Student: The target is a bacterial histidine kinase: MPRISDKVATAVYRITQESLTNVARHSGASRVDVFLRADDGALLLTVEDDGRGFDPDRLGESGGLGVIGMRERASLIGGTLSIGSRPGGGVRIDLNVPLDVAQGEPA

The starting antibody Fv is: VH: EVQLQQSGAELVKPGASVKLSCKASGYTFTEFYMHWVKQRPGRGLEWIGRINPRNGEAKYNLKFKSKATLTVDKPSSTAYMQLSSLTSEDSAVYYCARLSSDYRNPSAYWGQGTTLTVSS VL: QAVVTQESALTTSPGETVTLTCRSSTGAVTTSDYVNWVQEKPRHLFTGLIGGTSNRIPGVPARFSGSLIGNKAALTITGAQTEDEAIYFCALRTEDSLVFGGGTKLTVL

A model of the two together, with the target as the first chain:
């Protein structure tokens, strides 16, 4: 794992935390997987569950404030966030942060 | 069976207001947003807005913010759209729609449409 | 505010595969846009086909599929039928909005 700045580490933690909260509140999932890796010049976070998926039209799910906040957090650290349905059900969230941004200036 | 039953055709004069209705049945009315859509011949579909039937909160396409007012009546499972200060540009077919992107049970239910004619 | 663009018209023949596309002015279409596809037939008959980019609505024939291709959403009809002649709209479901494309008139000859 390459070294990452405190700012990026905090954002990744908060996005992971909010993603897991969404799984607990919305999904009915029996499993959630979290992957954090560095690959092809980027820091990559994936959160993936096997629940019923995120539905922007179902009340309680689409009214969740976490998606907007997660995208804002990703943007502030130069990353991009995507959320979508998995084949076979559930939600997949991907965060991509370029490593030159993720590492920042040495402390 | 999910159904969205809309009110009948309206013929109204310019400057008046009209209130269109959409009665939902076959599902829990407060579980999903309700959307409203305008269709003019040759103009495709325009989203007007959507309403949260649980608390009455509505969001609007900016184009329609001063034209349309969305409300609900929870006991009757009915959504309403009031259109004000009518002009000939408001002549169209109006639909309510309830969508869901749920992987396990995706759905898209459309009302039959209400034709509004604004004529002198 | 996004502008969603579709082909205005396409022509195909029975048995052919045809792909309709849906592009956004604000960038690439992703699964975060929860793309919906709807079919309009005469007398304002709207039938939902696809929700959430690729989730076929129950009862919709298997020849209809939704996907992302490059930066666009796509509706593919594999083995088009004469009854598939219709107008097809895509819609992007983003945050608190729903943005329709202009619609594609599909002719099956």
């Amino acid at each position: 794992m390459p070294r990452i700045s405190d700012k990026v580490a905090t954002a990744v933690y908060r996005i992971t935390q909010e993603s897991l909260t969404n799984v607990a509140r919305h999904s009915g999932a029996s499993r959630v997987d979290v992957f954090l890796r560095a690959d092809d010049g980027a820091l990559l976070l994936t959160v993936e569950d096997d629940g019923r998926g995120f539905d922007p039209d179902r009340l309680g799910e689409s009214g969740g404030l976490g998606v907007i906040g997660m995208r804002e957090r990703a943007s502030l650290i130069g990353g991009t966030l995507s959320i979508g349905s998995r084949p076979g059900g559930g939600v997949r969230i991907d965060l991509n942060v370029p490593l030159d941004v993720a590492q920042g200036e040495p402390a | 069976e999910v159904q969205l039953q809309q009110s009948g055709a309206e013929l109204v004069k310019p400057g008046a207001s009209v209130k269109l209705s959409c009665k939902a049945s076959g599902y829990t009315f407060t579980e999903f947003y309700m959307h409203w859509v305008k269709q003019r011949p040759g103009r495709g579909l325009e989203w007007i807005g959507r309403i949260n039937p649980r608390n009455g909160e509505a969001k609007y396409n900016l184009k329609f913010k001063s034209k349309a007012t969305l409300t609900v009546d929870k006991p009757s499972s009915t959504a309403y759209m009031q259109l004000s200060s009518l002009t000939s540009e408001d002549s169209a077919v109006y639909y309510c729609a309830r969508l869901s992107s749920d992987y396990r049970n995706p759905s898209a239910y459309w009302g039959q449409g209400t034709t509004l004619t604004v004529s002198s | 505010q996004a502008v969603v663009t579709q082909e205005s018209a396409l022509t195909t023949s029975p048995g052919e595969t045809v792909t309709l596309t849906c592009r956004s002015s604000t960038g690439a279409v992703t699964t975060s846009d929860y793309v919906n596809w709807v079919q309009e037939k005469p007398r304002h008959l709207f039938t939902g086909l696809i929700g959430g980019t690729s989730n076929r609505i129950p009862g919709v024939p298997a020849r209809f599929s939704g996907s992302l291709i490059g930066n666009k959403a796509a509706l593919t009809i594999t083995g088009a039928q004469t009854e598939d002649e219709a107008i097809y709209f895509c819609a992007l479901r983003t945050e608190d909005s729903l943005v329709f494309g202009g619609g594609t008139k599909l002719t099956v000859l």

Tutor: Every structure and binding change here is a computed prediction, unconfirmed by measurement.

Student: Numbering each chain sequentially, take VH Y33N/S101L with VL Y34S/N55S. VH Y33 rests on target D57 and L59, VH S101 hydrogen-bonds to target D55, VL Y34 lies against target F54 and P56, and VL N55 has no steady partner. Are these edits beneficial?

Tutor: No, they are predicted to be detrimental, and no reliable pose emerges. Losing two contacting aromatic rings may be the cost, but the four edits cannot be separated.

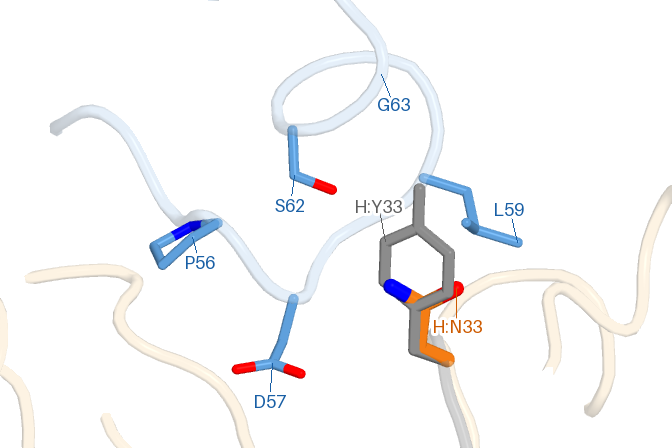
VH Y33N is overlaid on the earlier pose near target D57 and L59, with the old side chain gray, the new orange and the target blue. In every panel, a dashed line is a polar contact in that particular model; the text follows the consensus of the predictions, so the two can differ.

Student: Consider VH R104G with VL R93H. VH R104 only grazes target R52, while VL R93 hydrogen-bonds to the target P56 backbone and salt-bridges target D57. Is binding tighter or looser?

Tutor: Looser, by prediction, with an uncertain pose. Histidine is shorter than arginine and mostly neutral, so it probably cannot keep that salt bridge.

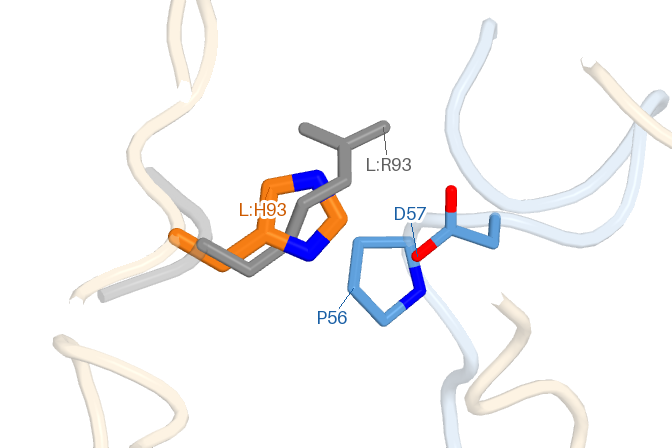
VL R93H is overlaid on the earlier pose beside target P56 and D57.

Student: VL Y34A/E95M removes the ring against target F54 and P56, and a glutamate brushing target I68. Is it better, worse or the same?

Tutor: Far better in the model, and it becomes the running best. The pose shifts. VL M95 nestles against target S62, V67 and I83, with a backbone hydrogen bond to the last, while VL A34 makes only glancing contact. VL T30 gains a hydrogen bond to target E48, although VH Y103 leaves target G88 and G89, and VH K59 nears the like-charged target R71. Methionine plausibly suits this largely nonpolar patch, and alanine may make room for the shift, but neither is tested alone.

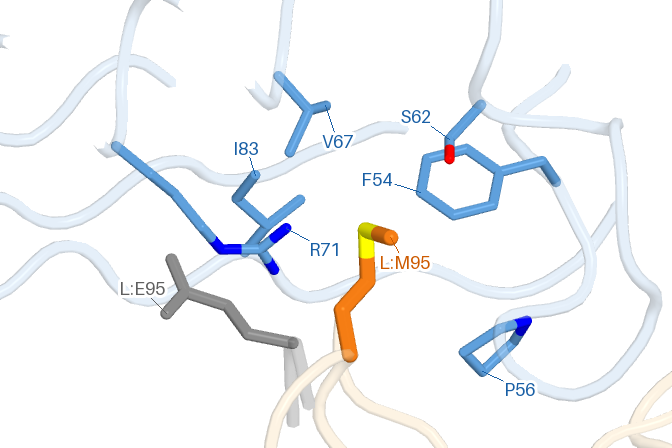
VL E95M appears near target S62, V67 and I83, with the old binder overlaid on the new pose.

Student: VH Y33L with VL R93Y replaces the tyrosine on target P56, D57 and L59, and the arginine paired with target D57. True or false: this variant and the running best bind about equally?

Tutor: False; predicted binding is far worse. There is no dependable pose, but the likely costs are the lost charge pair and the lost flat ring against the target loop.

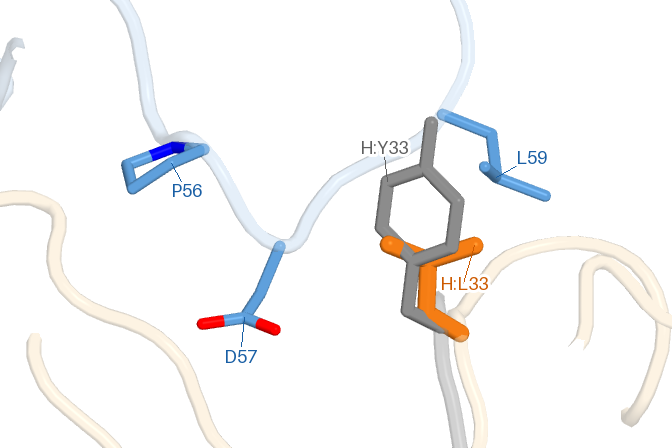
VH Y33L is overlaid on the earlier pose by target P56, D57 and L59.

Student: VH Y33R/D102E changes that same tyrosine and an aspartate skimming target D55, R58 and P87. Is binding more or less avid?

Tutor: Far less avid, the prediction says. VH R33 hydrogen-bonds to the target P56 backbone and VH E102 salt-bridges target R58, but VH Y103 leaves target P87 and VL D33 loses its backbone bond to target R86. The new polar contacts, which compete with water, may not repay those losses and the missing ring.

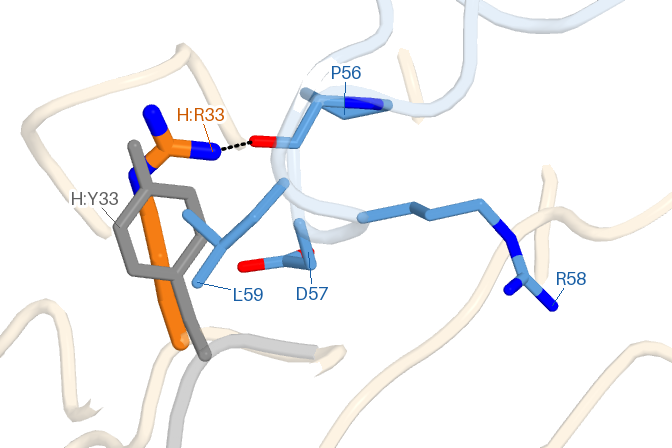
VH Y33R is shown with target P56, D57, R58 and L59.

Student: In VH T30M/N52V, the old threonine grazes target L59 and the asparagine rests against it. Does this pair help?

Tutor: No, it is predicted to hurt greatly, leaving no trustworthy pose. Nonpolar side chains would seem to suit a leucine, so the contacts do not explain this.

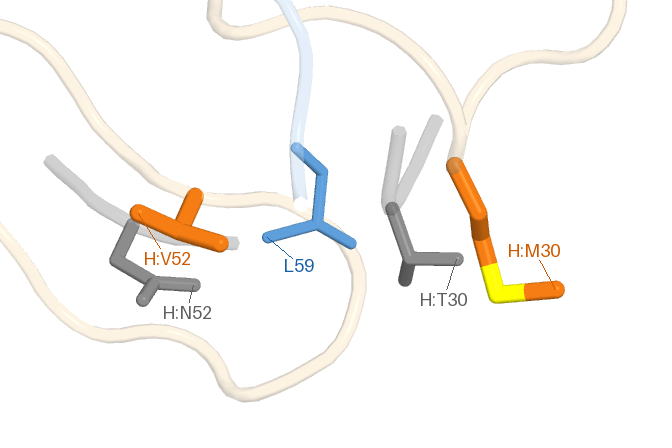
VH T30M/N52V is shown beside target L59.

Student: VH N52M with VL R93L alters that asparagine on target L59 and the arginine holding target P56 and D57. Is it tighter or looser than the running best?

Tutor: Much looser, as modelled, and the pose is unresolved. Leucine can supply neither the arginine's charge nor its side-chain hydrogen bond, though the VH edit may also contribute.

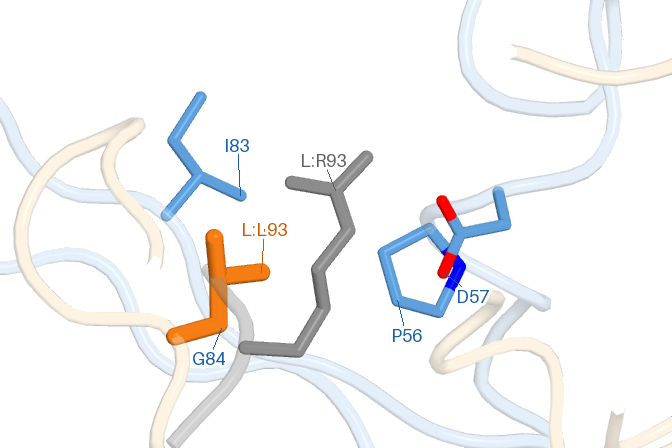
VL R93L is overlaid on the earlier pose near target P56 and D57.

Student: VH N52F/S100R changes the same neighbour of target L59, plus a serine hydrogen-bonded to target D55. Better, worse or the same?

Tutor: Far worse by prediction, without a credible pose. Arginine could complement the aspartate's charge, but both replacements are bulky and may crowd the target loop.

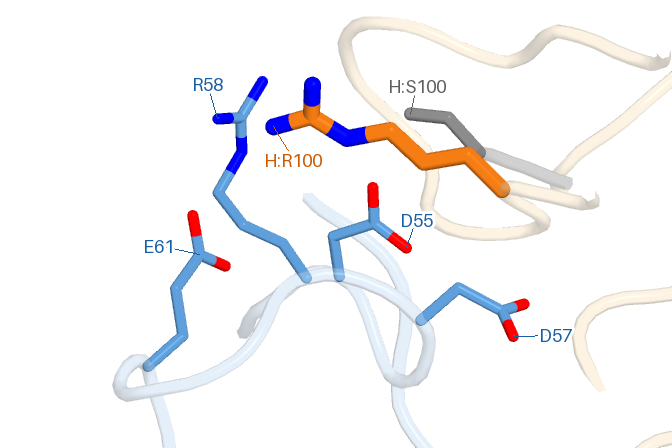
VH S100R is overlaid on the earlier pose near target D55, D57 and R58.

Student: Take VH T30L/D102W with VL S32K/R93H. Both VH residues make only light contact, and VL R93 pairs with target D57. VL S32 hydrogen-bonds to target E48, S85 and G89 and sits against target V91 and R92. Is it true that binding stays about equal?

Tutor: False; it is computed to be far worse, with no settled pose. Lysine may not fit the serine's snug site, and the arginine is lost again, but blame cannot be apportioned.

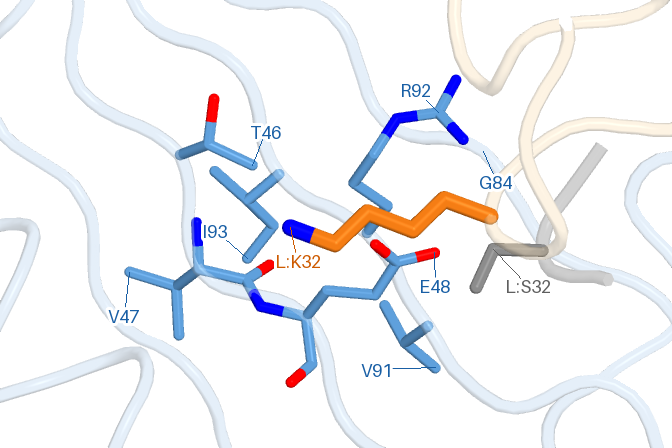
VL S32K is overlaid on the earlier pose among target E48, V91 and R92.

Student: VH F32W enlarges a ring lying against target R58. Does the antibody bind more or less avidly?

Tutor: More avidly, the model suggests, making this the running best. VH W32 covers both target D57 and R58, and VH D102 now meets target P87. This lone edit earns the credit, probably because the broader ring offers more packing surface.

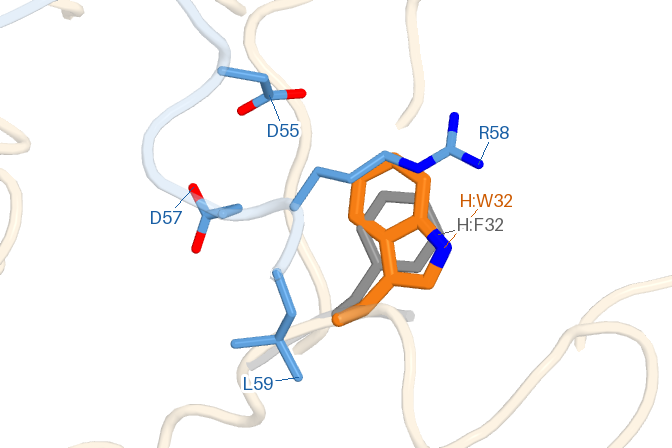
VH F32W is shown with target D57 and R58.

Student: What about VH S101H with VL D33N? The serine's backbone bonds to target D55, while the aspartate salt-bridges target R92 and bonds through its backbone to target R86. Is the change beneficial?

Tutor: No, the predicted effect is detrimental. VH H101 keeps the backbone bond, lies along target D55, P56 and D57, and hydrogen-bonds to the last. However, VL N33 has no steady contact, and VL T30, T31 and S32 each lose a hydrogen bond. Removing the charge seems to loosen that whole VL loop.

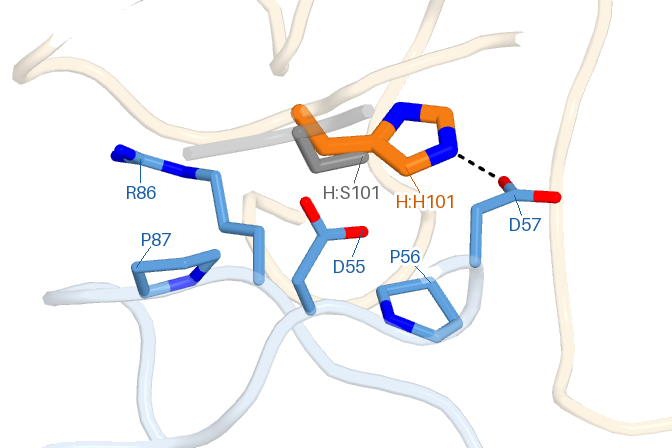
VH S101H is shown with target D55, P56 and D57.

Student: VH W32Y with VL T31H replaces the ring on target D57 and R58, and a threonine bonded to target R86 and G89. Tighter or looser?

Tutor: Neither; predicted binding is about the same, so the running best stays. VH Y32 reaches only target R58, while VL H31 keeps both bonds and adds packing against target E48. A loss and a gain may cancel.

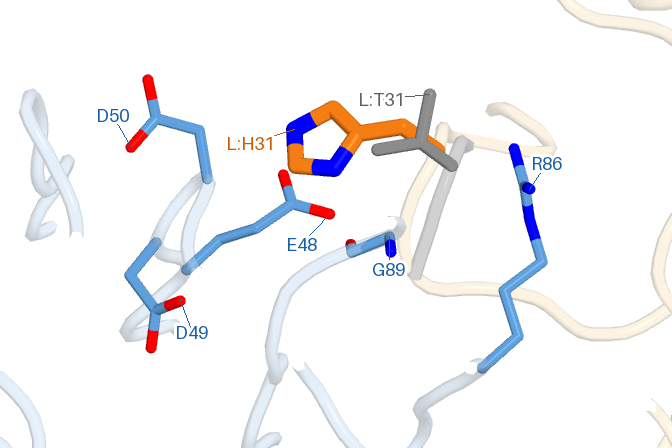
VL T31H is shown near target E48, R86 and G89.

Student: VH S101T with VL D33Y changes the serine at target D55 and the aspartate paired with target R92. How does it compare with the running best?

Tutor: Far worse, as computed. VH T101 adds a hydrogen bond to target D55, and VL Y33 leans on target R92 and bonds to target D94. Yet the salt bridge is gone, as is the bond from VL T30 to target R92, again suggesting that the negative charge matters.

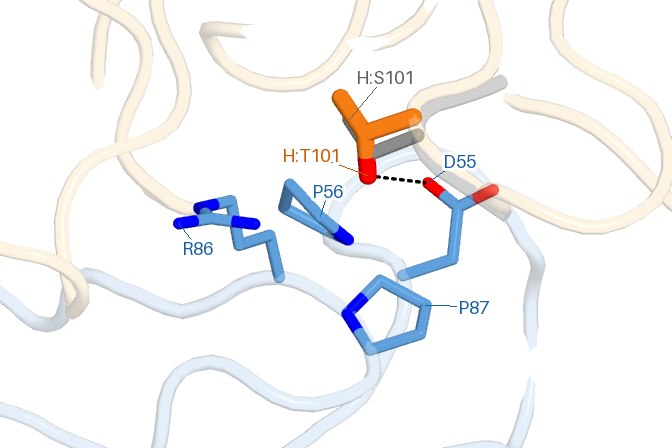
VH S101T is shown beside target D55 and P56.

Student: Consider VH L99F/S101H with VL V29I/T31H. VH L99 grazes target D57, VH S101 bonds to target D55, VL V29 has no steady contact, and VL T31 bonds to target R86 and G89. True or false: binding is about unchanged?

Tutor: False; predicted binding is better, and all four edits carry forward. VH H101 again lies along target D55 to D57, and VL H31 meets target E48 and D50. VH F99 still only grazes the target, and VL I29 has no steady partner. The histidines plausibly help by offering both packing and polar groups to acidic patches, this time with VL D33 and VH W32 intact, but no edit is isolated.

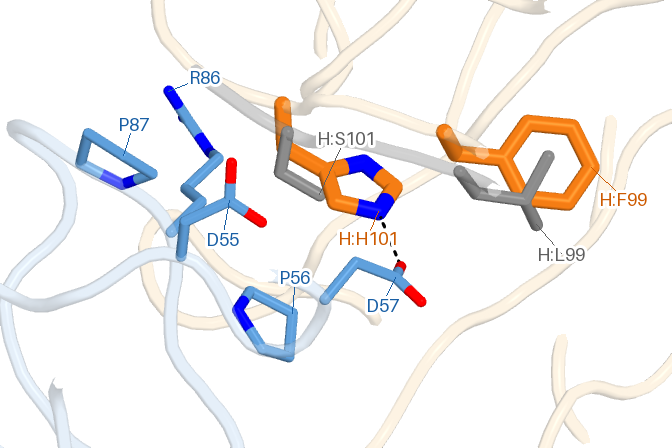
VH L99F/S101H is shown with target D55, P56 and D57.

Student: VH P53D/F99S replaces residues that just brush target L59 and D57, respectively. More or less avid?

Tutor: Far less avid in the prediction, with no reliable pose. Such light contacts do not explain it; the proline and phenylalanine may instead support the antibody's loop shapes.

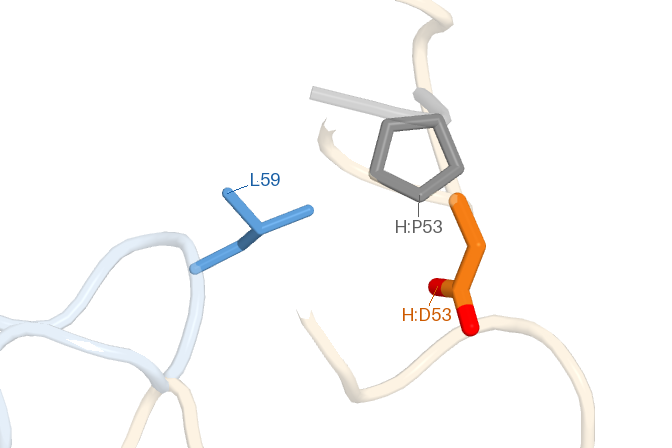
VH P53D is overlaid on the earlier pose near target L59.

Student: VL A34V/D96V changes an alanine skimming target P56, S85 and R86, and an aspartate salt-bridged to target R71. Is that beneficial?

Tutor: No, it is predicted to be strongly detrimental. VL V34 presses against target P56 and R86, but VL V96 has no steady contact, and VH S100 and VL T30 lose their bonds to target D55 and E48. The missing salt bridge, the added bulk or both could be responsible.

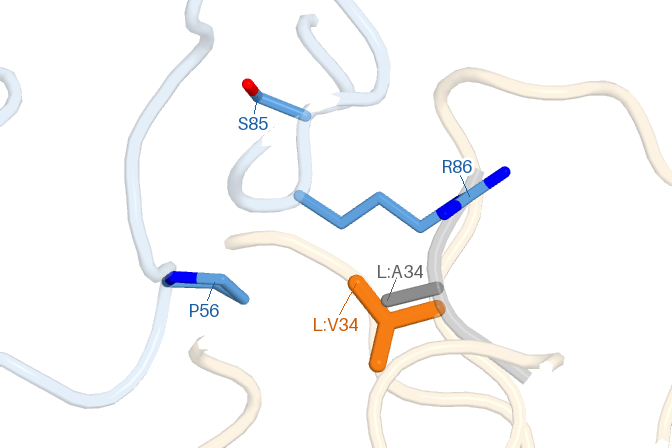
VL A34V is shown with target P56, S85 and R86.

Student: Which design is best overall?

Tutor: It carries VH F32W/L99F/S101H and VL V29I/T31H/Y34A/E95M, and is predicted to bind far better than the start, with a confidently modelled interface: VH: EVQLQQSGAELVKPGASVKLSCKASGYTFTEWYMHWVKQRPGRGLEWIGRINPRNGEAKYNLKFKSKATLTVDKPSSTAYMQLSSLTSEDSAVYYCARFSHDYRNPSAYWGQGTTLTVSS VL: QAVVTQESALTTSPGETVTLTCRSSTGAITHSDAVNWVQEKPRHLFTGLIGGTSNRIPGVPARFSGSLIGNKAALTITGAQTEDEAIYFCALRTMDSLVFGGGTKLTVL

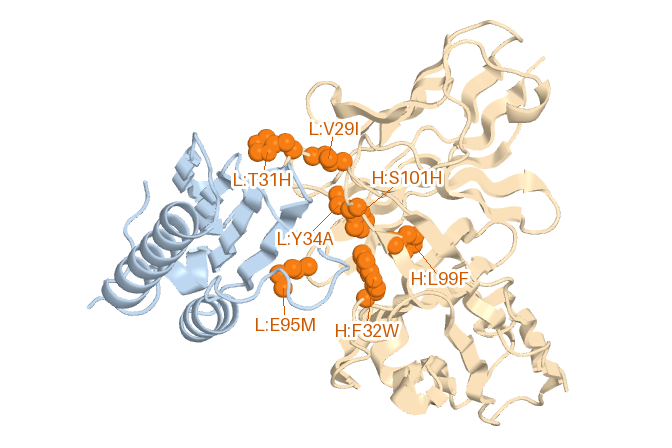
The whole final complex shows the target in pale blue, the binder in pale orange and side chains that differ from the start as orange spheres.

Student: What does this target want from a binder?

Tutor: Around the target loop from D55 to L59, the predictions favor tryptophan at VH 32, tyrosine at VH 33, compact polar residues at VH 52 and 100, and histidine at VH 101. Against the target strands, they favor hydrogen bonding from VL T30, H31 and S32, and a small VL A34 together with nonpolar VL M95 on target I83. They also favor keeping complementary charges: VL R93, D33 and D96 facing target D57, R92 and R71, respectively.

Most of this evidence comes from combined edits, but it argues against removing those salt bridges, crowding the small contact residues, or changing VH P53 and F99 together. Variants that trade a charge pair for extra packing are predicted to bind worse.